Mutating an antibody Fv against a DUF2158 protein

The target is the DUF2158 domain-containing protein of Adhaeribacter rhizoryzae.

Target sequence: MLPCYYLPSSTALNFLLTNFYFKNMPKNFKTGDSVILKSGNKMMTVDYLTKTGLYNCRWYEGMALKEATFNPEDLLLKNRKHG

Starting Fv, with heavy and light chains each numbered sequentially: VH: QVQLTESGPGLVAPSQSLSITCTVSGFSLKDYYMHWVRQPPGKGLEWLVVISTDGDTLYNSALKSRLSISKDNSKSQVFLKMNSLQTDDTAMYYCARLNGLNYWGQGTTLTVSS VL: DIELTQSPATLSVTPGDSVSLSCRASQSVNIGLHWYQQKSHESPRLLIKYADELASGIPSRFSGSGSGTDFTLSINSVETEDFGMYFCQQSNSDEITFGGGTKLEIK

Modelled complex:
């Protein structure tokens, strides 16, 4: 696949391939996922998918709970809860 | 490259029906929500309808009784039908991927005139 | 559905002026508000998304601010290519709505 001067170790190669694979996964978020905007640092929790194909996400600013809807194209997955 | 191209009849008589087609390339309709938006001459934008990846729809409630949307994923086409045309349906009609995305067709003009 | 009211309807300026355009929502849209520019005979062009984030390829003289119900698009030192129509759009409710627009024209 890649031209190589040096083959990375199997651990390093697996890390590189794993990171590339997850970064290119489809934008199909689930309730409870931790996400950020690609353009920002705001950590948010995915709530639900709207009828227009946006994800309602919640976050705190201080003690205030905020929410808004975001296009999945603008989000990055940071952490996924497992049941 | 992502492209959206609308086509339609141009001129239609009142009380008739409209069918317009959005042909897309550079992406698959199974992966994206598609919208129709219209703009009467010299006026603002009016959202009409969305069709989901799975074919579910949500219509502008003021126009719901006259609108129908469908798509054919294999042909990369989205279809808008509007019944009972009136002269105030004269507008530019756009298909688009909206809500933080910048993908609009060039639009197709519909004139409703006797 | 959520009504978006833009003001002023028309804004006449000289190139080099700095201007602000207002969009007010009838109920909160949080940051789900986007701004578009539309020049004569063209499709709309996204300028600002999520109230204050500059869209790709848009000059830094454009900026957005606000949340909830009151939003502002600012243009610092208007250039001749900036004249045209400006629309706000909300995405925070199921039915998408657009503002009526502000025409930015040369004085």
């Amino acid at each position: 696949m890649l031209p190589c001067y040096y083959l990375p170790s199997s651990t390093a190669l697996n890390f590189l391939l794993t990171n590339f694979y997850f970064k290119n996964m489809p934008k199909n978020f689930k309730t409870g996922d931790s996400v950020i905007l690609k353009s920002g640092n705001k950590m948010m929790t995915v709530d639900y998918l709207t009828k227009t194909g946006l994800y309602n996400c919640r976050w705190y600013e201080g003690m205030a709970l905020k929410e808004a809807t975001f296009n999945p194209e603008d989000l990055l997955l940071k952490n996924r809860k497992h049941g | 490259q992502v492209q959206l191209t609308e086509s339609g009849p141009g001129l239609v008589a009142p009380s008739q029906s409209l069918s317009i087609t959005c042909t897309v390339s550079g992406f698959s309709l199974k992966d994206y929500y598609m919208h129709w938006v219209r703009q009467p001459p010299g006026k603002g934008l009016e959202w009409l309808v969305v069709i989901s990846t799975d074919g579910d729809t949500l219509y502008n409630s003021a126009l719901k009784s006259r609108l129908s949307i469908s798509k054919d994923n294999s042909k990369s086409q989205v279809f808008l039908k509007m019944n009972s045309l009136q002269t105030d349906d004269t507008a530019m009609y756009y298909c688009a991927r909206l809500n933080g995305l910048n993908y609009w067709g060039q639009g197709t003009t519909l004139t409703v005139s006797s | 559905d959520i009504e978006l009211t833009q003001s002023p309807a028309t804004l006449s300026v000289t190139p080099g002026d700095s201007v602000s355009l207002s969009c007010r929502a009838s109920q909160s849209v949080n940051i789900g508000l986007h701004w578009y520019q539309q020049k004569s005979h063209e499709s709309p062009r996204l300028l600002i998304k999520y109230a204050d984030e500059l869209a790709s390829g848009i000059p830094s003289r454009f900026s957005g601010s606000g949340s909830g119900t009151d939003f502002t698009l600012s243009i610092n030192s208007v250039e001749t290519e900036d004249f045209g129509m400006y629309f706000c759009q909300q995405s925070n409710s199921d039915e998408i709505t657009f503002g009526g627009g502000t025409k930015l024209e040369i004085k």

All structures and binding outcomes here come from computer prediction rather than measurement.

Mutant 1. Does heavy V50I + light N30E + light S91N give better predicted affinity than the template, the best design so far? Result: No, far poorer. In the starting Fv, heavy V50 rests against target T52, light N30 hydrogen-bonds to target E67's backbone, and light S91 makes a backbone hydrogen bond with target T69. The mutant has no reliable pose. A glutamate beside E67 may be repelled, though the larger side chains at the other two positions could also contribute.

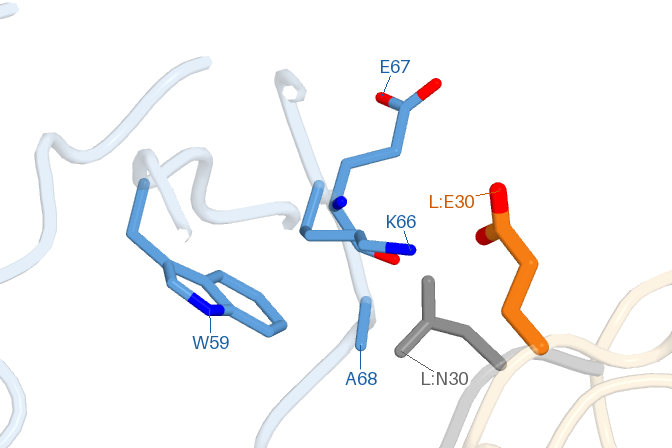
Light N30E overlaid on the template's pose near target W59, K66, E67 and A68, with the old side chain gray, the new one orange and target residues blue. Each close-up shows one of several predicted models, with close polar atoms joined by dashes; the text follows the consensus of the predictions, so the two can differ.

Mutant 2. Is light E53Q predicted to be a stronger binder? Result: No, it binds about as well. Glutamine keeps glutamate's hydrogen bond to target S39, suggesting that the charge is dispensable. Heavy R97 also gains a salt bridge to target E73, without evident benefit. The template stays.

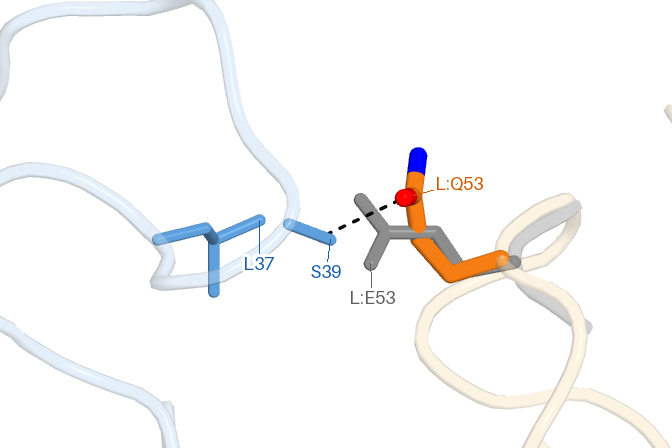
Light E53Q beside target L37 and S39.

Mutant 3. What consequence does light D94G have for predicted binding? Result: Binding becomes much weaker. Light D94 lies against target K51, and with glycine the model cannot place the Fv confidently. Losing an acid beside a lysine, or loosening CDR-L3, could explain why this lone mutation costs so much.

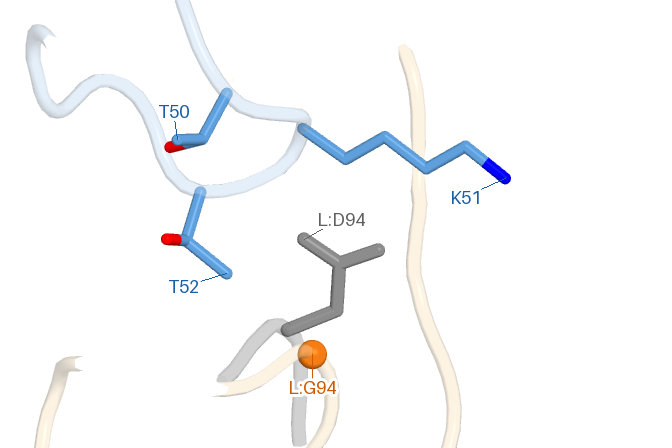
Light D94G overlaid on the template's pose near target T50, K51 and T52.

Mutant 4. Does heavy L101F + light K49L + light S91P improve predicted affinity? Result: No, it is far poorer, and the pose is uncertain. Heavy L101 contacts target N71 and E73 in the template. Leucine cannot reproduce light K49's salt bridge to target D74, and proline may distort the backbone at light 91 that bonds to target T69. Their separate effects are unknown.

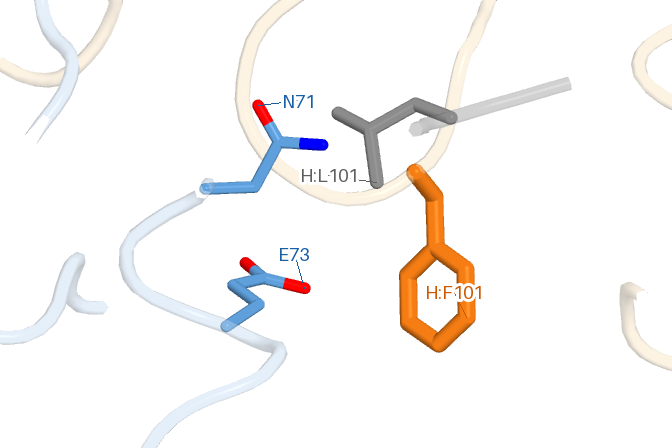
Heavy L101F with target N71 and E73.

Mutant 5. Is heavy Y33S + heavy L58R + light N92Y expected to bind more strongly? Result: No, it is a much weaker binder, with no dependable pose. Serine removes the heavy Y33 ring that covers target T52 and G53, and arginine puts a positive charge where heavy L58 meets target K51. Tyrosine replaces light N92, which bonds to target T69's backbone. Any of these might be responsible.

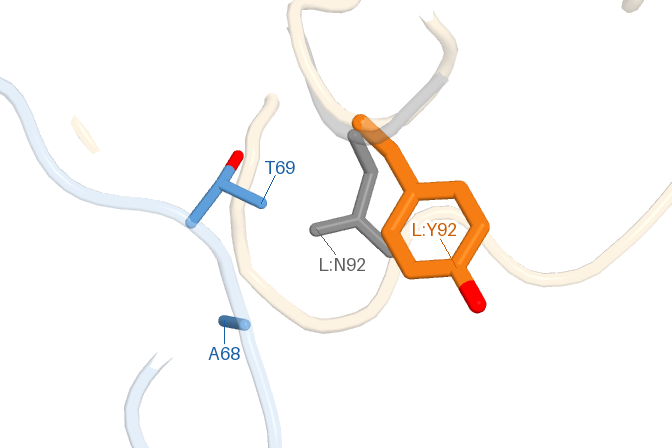
Light N92Y overlaid on the template's pose near target A68 and T69.

Mutant 6. How does heavy R97E + heavy L98M + light D94Y affect predicted binding? Result: It becomes much weaker, and no convincing complex emerges. Heavy R97 only grazes target E73, but glutamate would bring like charges together. Heavy L98 bonds to target N71 through its backbone, which methionine could in principle preserve. Losing light D94 beside target K51 may be enough, as in mutant 3.

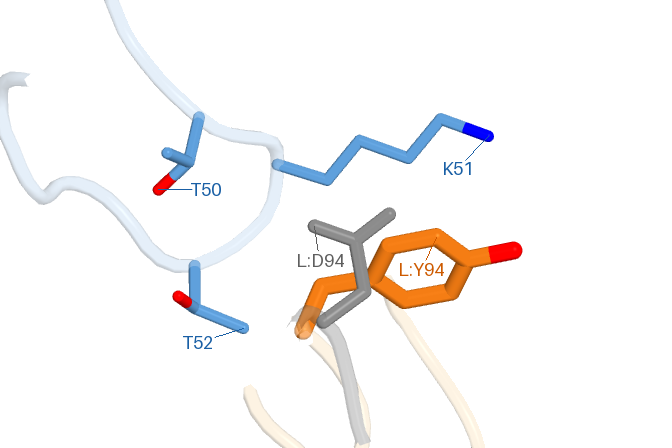
Light D94Y overlaid on the template's pose near target T50, K51 and T52.

Mutant 7. Does heavy Y33F + heavy G100D + light N92D give better computed affinity? Result: No, far poorer, with the pose unresolved. Phenylalanine retains the ring that meets target T52 and G53. The aspartates add negative charge near an already acidic surface: heavy G100 skims target D74, and light N92 bonds to target T69. Repulsion is plausible but not isolated.

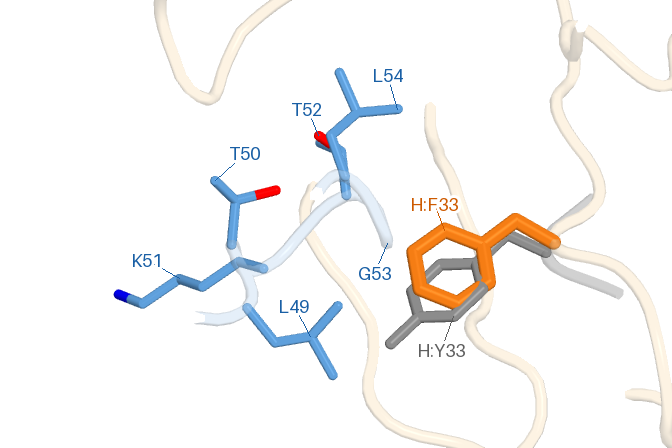
Heavy Y33F overlaid on the template's pose near target L49 through L54.

Mutant 8. Is heavy L58H a stronger binder in the model? Result: Yes, stronger, and it becomes the template. Both leucine and histidine sit against target K51, so the contacts do not explain the gain. A polar, mostly uncharged ring may simply be a better neighbor for lysine.

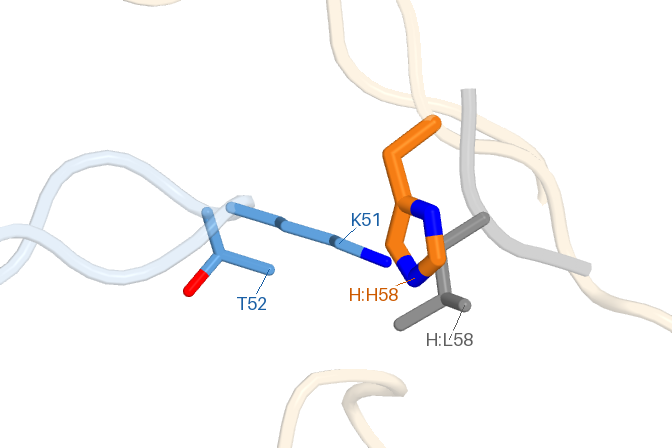
Heavy L58H beside target K51 and T52.

Mutant 9. What does light E53I do to predicted binding? Result: Binding is essentially unchanged. Isoleucine gives up the hydrogen bond to target S39 and only brushes S39 and L37. Together with mutant 2, this suggests a tolerant position. The template keeps its glutamate.

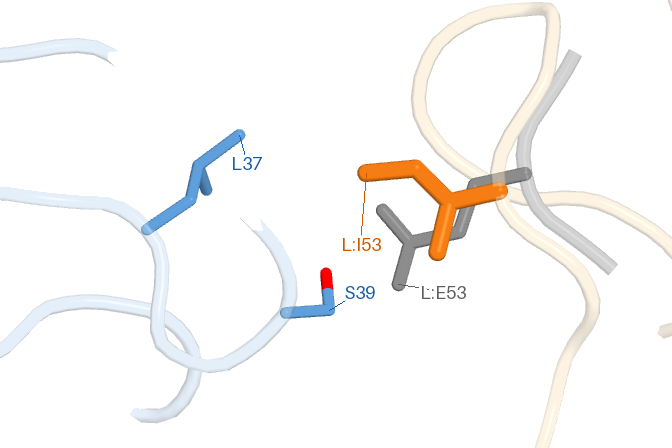
Light E53I beside target L37 and S39.

Mutant 10. Does heavy Y33Q + heavy N99H + light D94E raise predicted affinity? Result: No, it falls sharply, leaving no trustworthy pose. The ring over target T52 and G53 is gone, and histidine adds bulk where heavy N99 meets target L54 and N71. Glutamate preserves the negative charge beside target K51, so that charge alone cannot hold this combination in place.

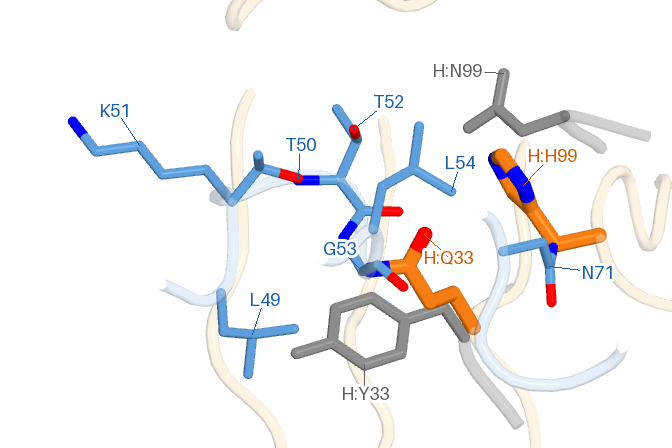
Heavy Y33Q + heavy N99H overlaid on the template's pose near target L49 through L54 and N71.

Mutant 11. Is heavy Y33N + light K49Y + light I96L predicted to bind more tightly? Result: No, far more weakly, and its placement is uncertain. Heavy Y33 and light I96 both press on target T52, so two contacts with that loop change at once. Tyrosine also forfeits light K49's salt bridge to target D74. The losses may compound.

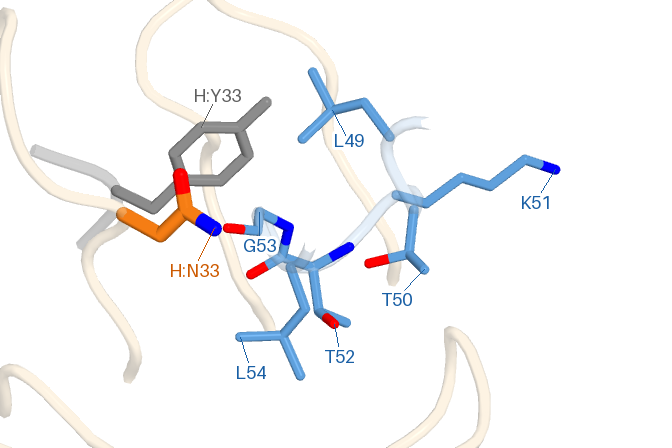
Heavy Y33N overlaid on the template's pose near target L49 through L54.

Mutant 12. What consequence does heavy N99R + light N30Y + light K49P have for modelled binding? Result: Binding becomes much weaker. The pose shifts, and heavy R99 leaves target L54 and N71 for P72 and the backbone of K27. Light Y30 touches target E67 without the former hydrogen bond, and light P49 loses target D74. Heavy Y32 and L101 also lose target E73. The new contacts apparently cannot replace the old ones.

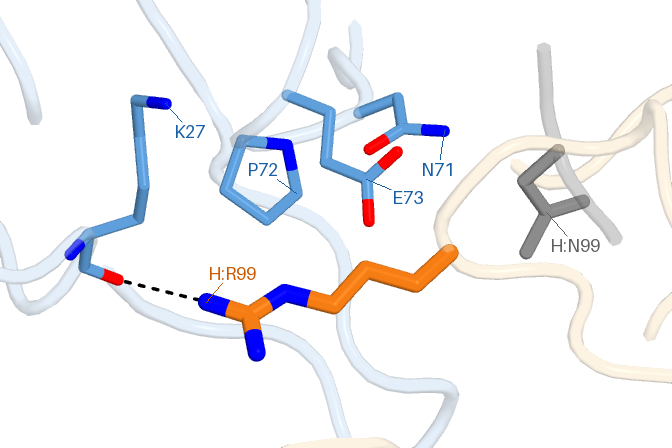
Heavy N99R near target K27, N71, P72 and E73, with the template overlaid on the new pose.

Mutant 13. Does heavy N99S + heavy L101R + light N92G give better predicted affinity? Result: No, about equal, so the template stays. Heavy S99 loses target L54 and only skims N71 and E73, while heavy R101 finds no lasting partner. Light 92 is in marginal contact both before and after, and heavy Y32 leaves target E73. The surrendered contacts therefore seem dispensable.

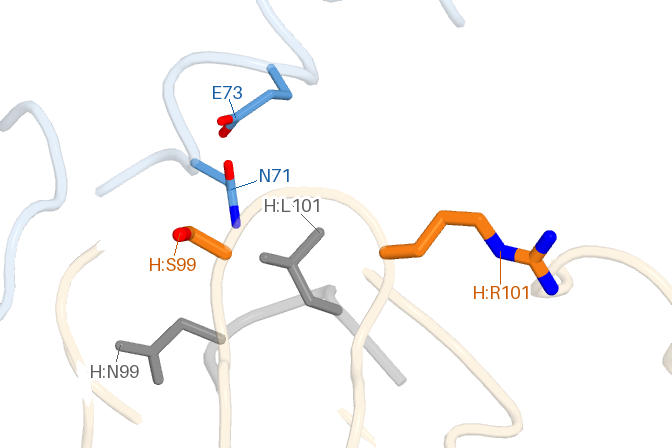
Heavy N99S + heavy L101R near target N71 and E73, with the template overlaid on the new pose.

Mutant 14. Is light Y50L + light S91L + light N92T a stronger predicted binder? Result: No, much weaker. Light L50 still meets target F70 but lacks tyrosine's hydrogen bonds to D74 and the N71 backbone, a likely cost. Light L91 keeps its backbone bond to target T69 and reaches L54, while heavy N99 loses target L54 and N71. Light T92 remains peripheral.

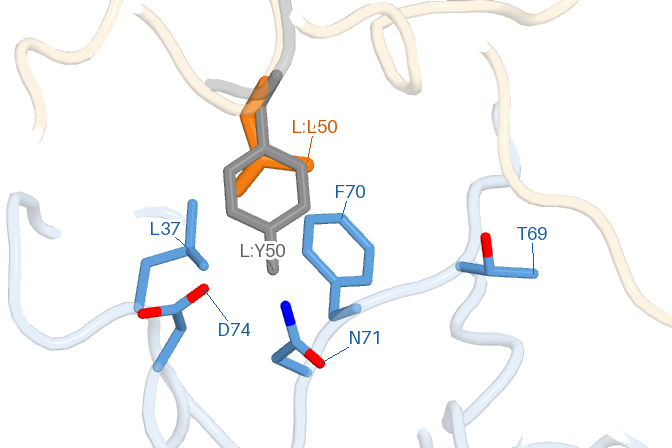
Light Y50L among target L37, T69, F70, N71 and D74.

Mutant 15. How does heavy N99S + heavy L101P + light G32N change predicted binding? Result: Binding becomes stronger, and all three enter the template. Light G32 had no stable contact, whereas asparagine nestles against target A68 and T69, hydrogen-bonding to T69's side chain and backbone. Heavy S99 moves to target G53, heavy P101 retains E73, and heavy G100 takes over the backbone bond to N71. Heavy H35 gains target T52, although light E53 now sits near the like-charged target D74. The new T69 bonds are an appealing explanation, but no mutant tests G32N alone.

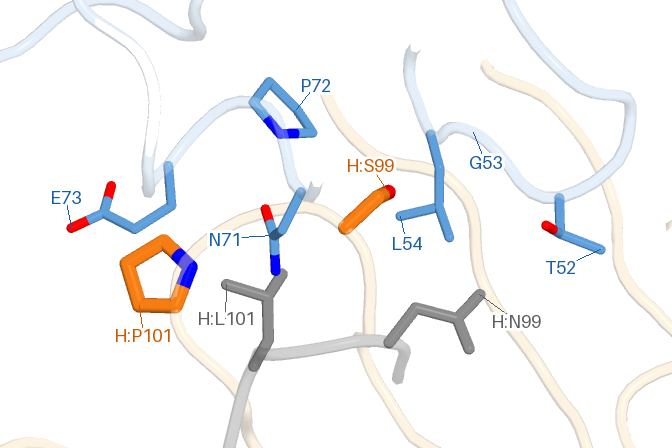
Heavy N99S + heavy L101P near target T52, G53, L54 and N71 through E73, with the previous template overlaid on the new pose.

Mutant 16. Does light N30G + light E53I + light N92R give better predicted affinity? Result: Yes, better, and all three are kept. Glycine sacrifices only a faint contact with target E67. Light I53 settles against target L37 and S39, removing the negative charge near D74. Light R92 reaches target N56 with a hydrogen bond where asparagine had no firm contact, and light S91 adds one to target T69. E53I was neutral earlier, so the gain may come from its companions or its changed surroundings.

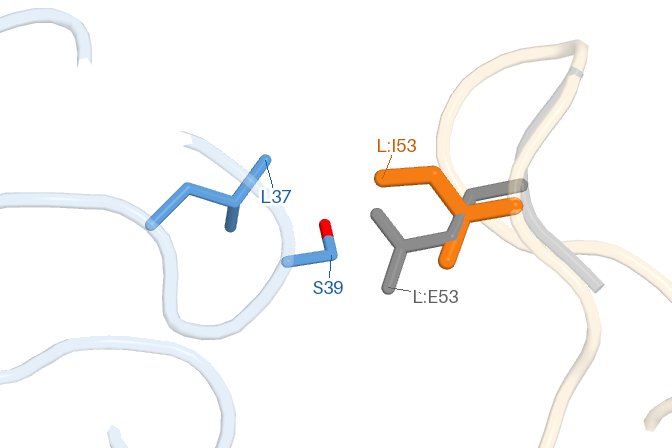
Light E53I beside target L37 and S39.

Mutant 16 is the best design overall, with a confidently modelled interface and far better predicted binding than the start. It carries heavy L58H + N99S + L101P and light N30G + G32N + E53I + N92R.

Final sequence: VH: QVQLTESGPGLVAPSQSLSITCTVSGFSLKDYYMHWVRQPPGKGLEWLVVISTDGDTHYNSALKSRLSISKDNSKSQVFLKMNSLQTDDTAMYYCARLSGPNYWGQGTTLTVSS VL: DIELTQSPATLSVTPGDSVSLSCRASQSVGINLHWYQQKSHESPRLLIKYADILASGIPSRFSGSGSGTDFTLSINSVETEDFGMYFCQQSRSDEITFGGGTKLEIK

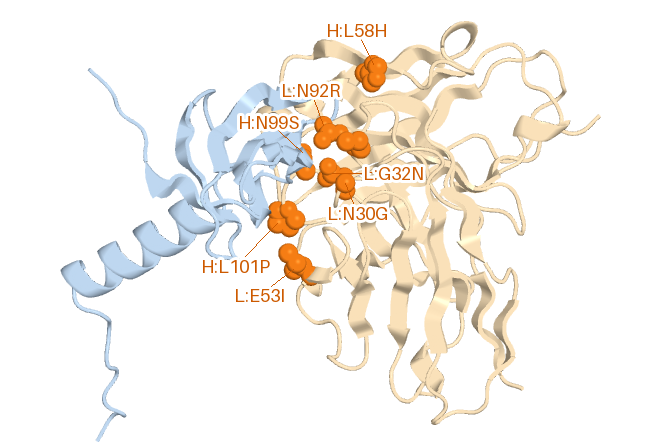
The final complex, with the target pale blue, the Fv pale orange and side chains differing from the start shown as orange spheres.

The predictions favor gripping two stretches of this target. At its K51–G53 loop, they favor aspartate at light 94 and histidine at heavy 58 beside K51, both supported by single mutations. Heavy Y33, H35, V50 and light I96 supply aromatic and aliphatic surfaces around target T52.

Along target A68–D74, they favor hydrogen-bonding partners: light N32 and S91 for T69, the heavy 98 and 100 backbone for N71, and light Y50 and K49 for D74, with the tyrosine ring also covering F70. The best design pairs these with compact residues at heavy 99 and 101, a hydrophobic side chain at the tolerant light 53, and arginine at light 92 reaching target N56.

The predictions argue most directly against glycine at light 94. They also discourage replacing heavy Y33 or light K49, Y50 and S91, enlarging heavy 99, and adding acids near target E67, E73 or D74, though these warnings rest on combined mutations.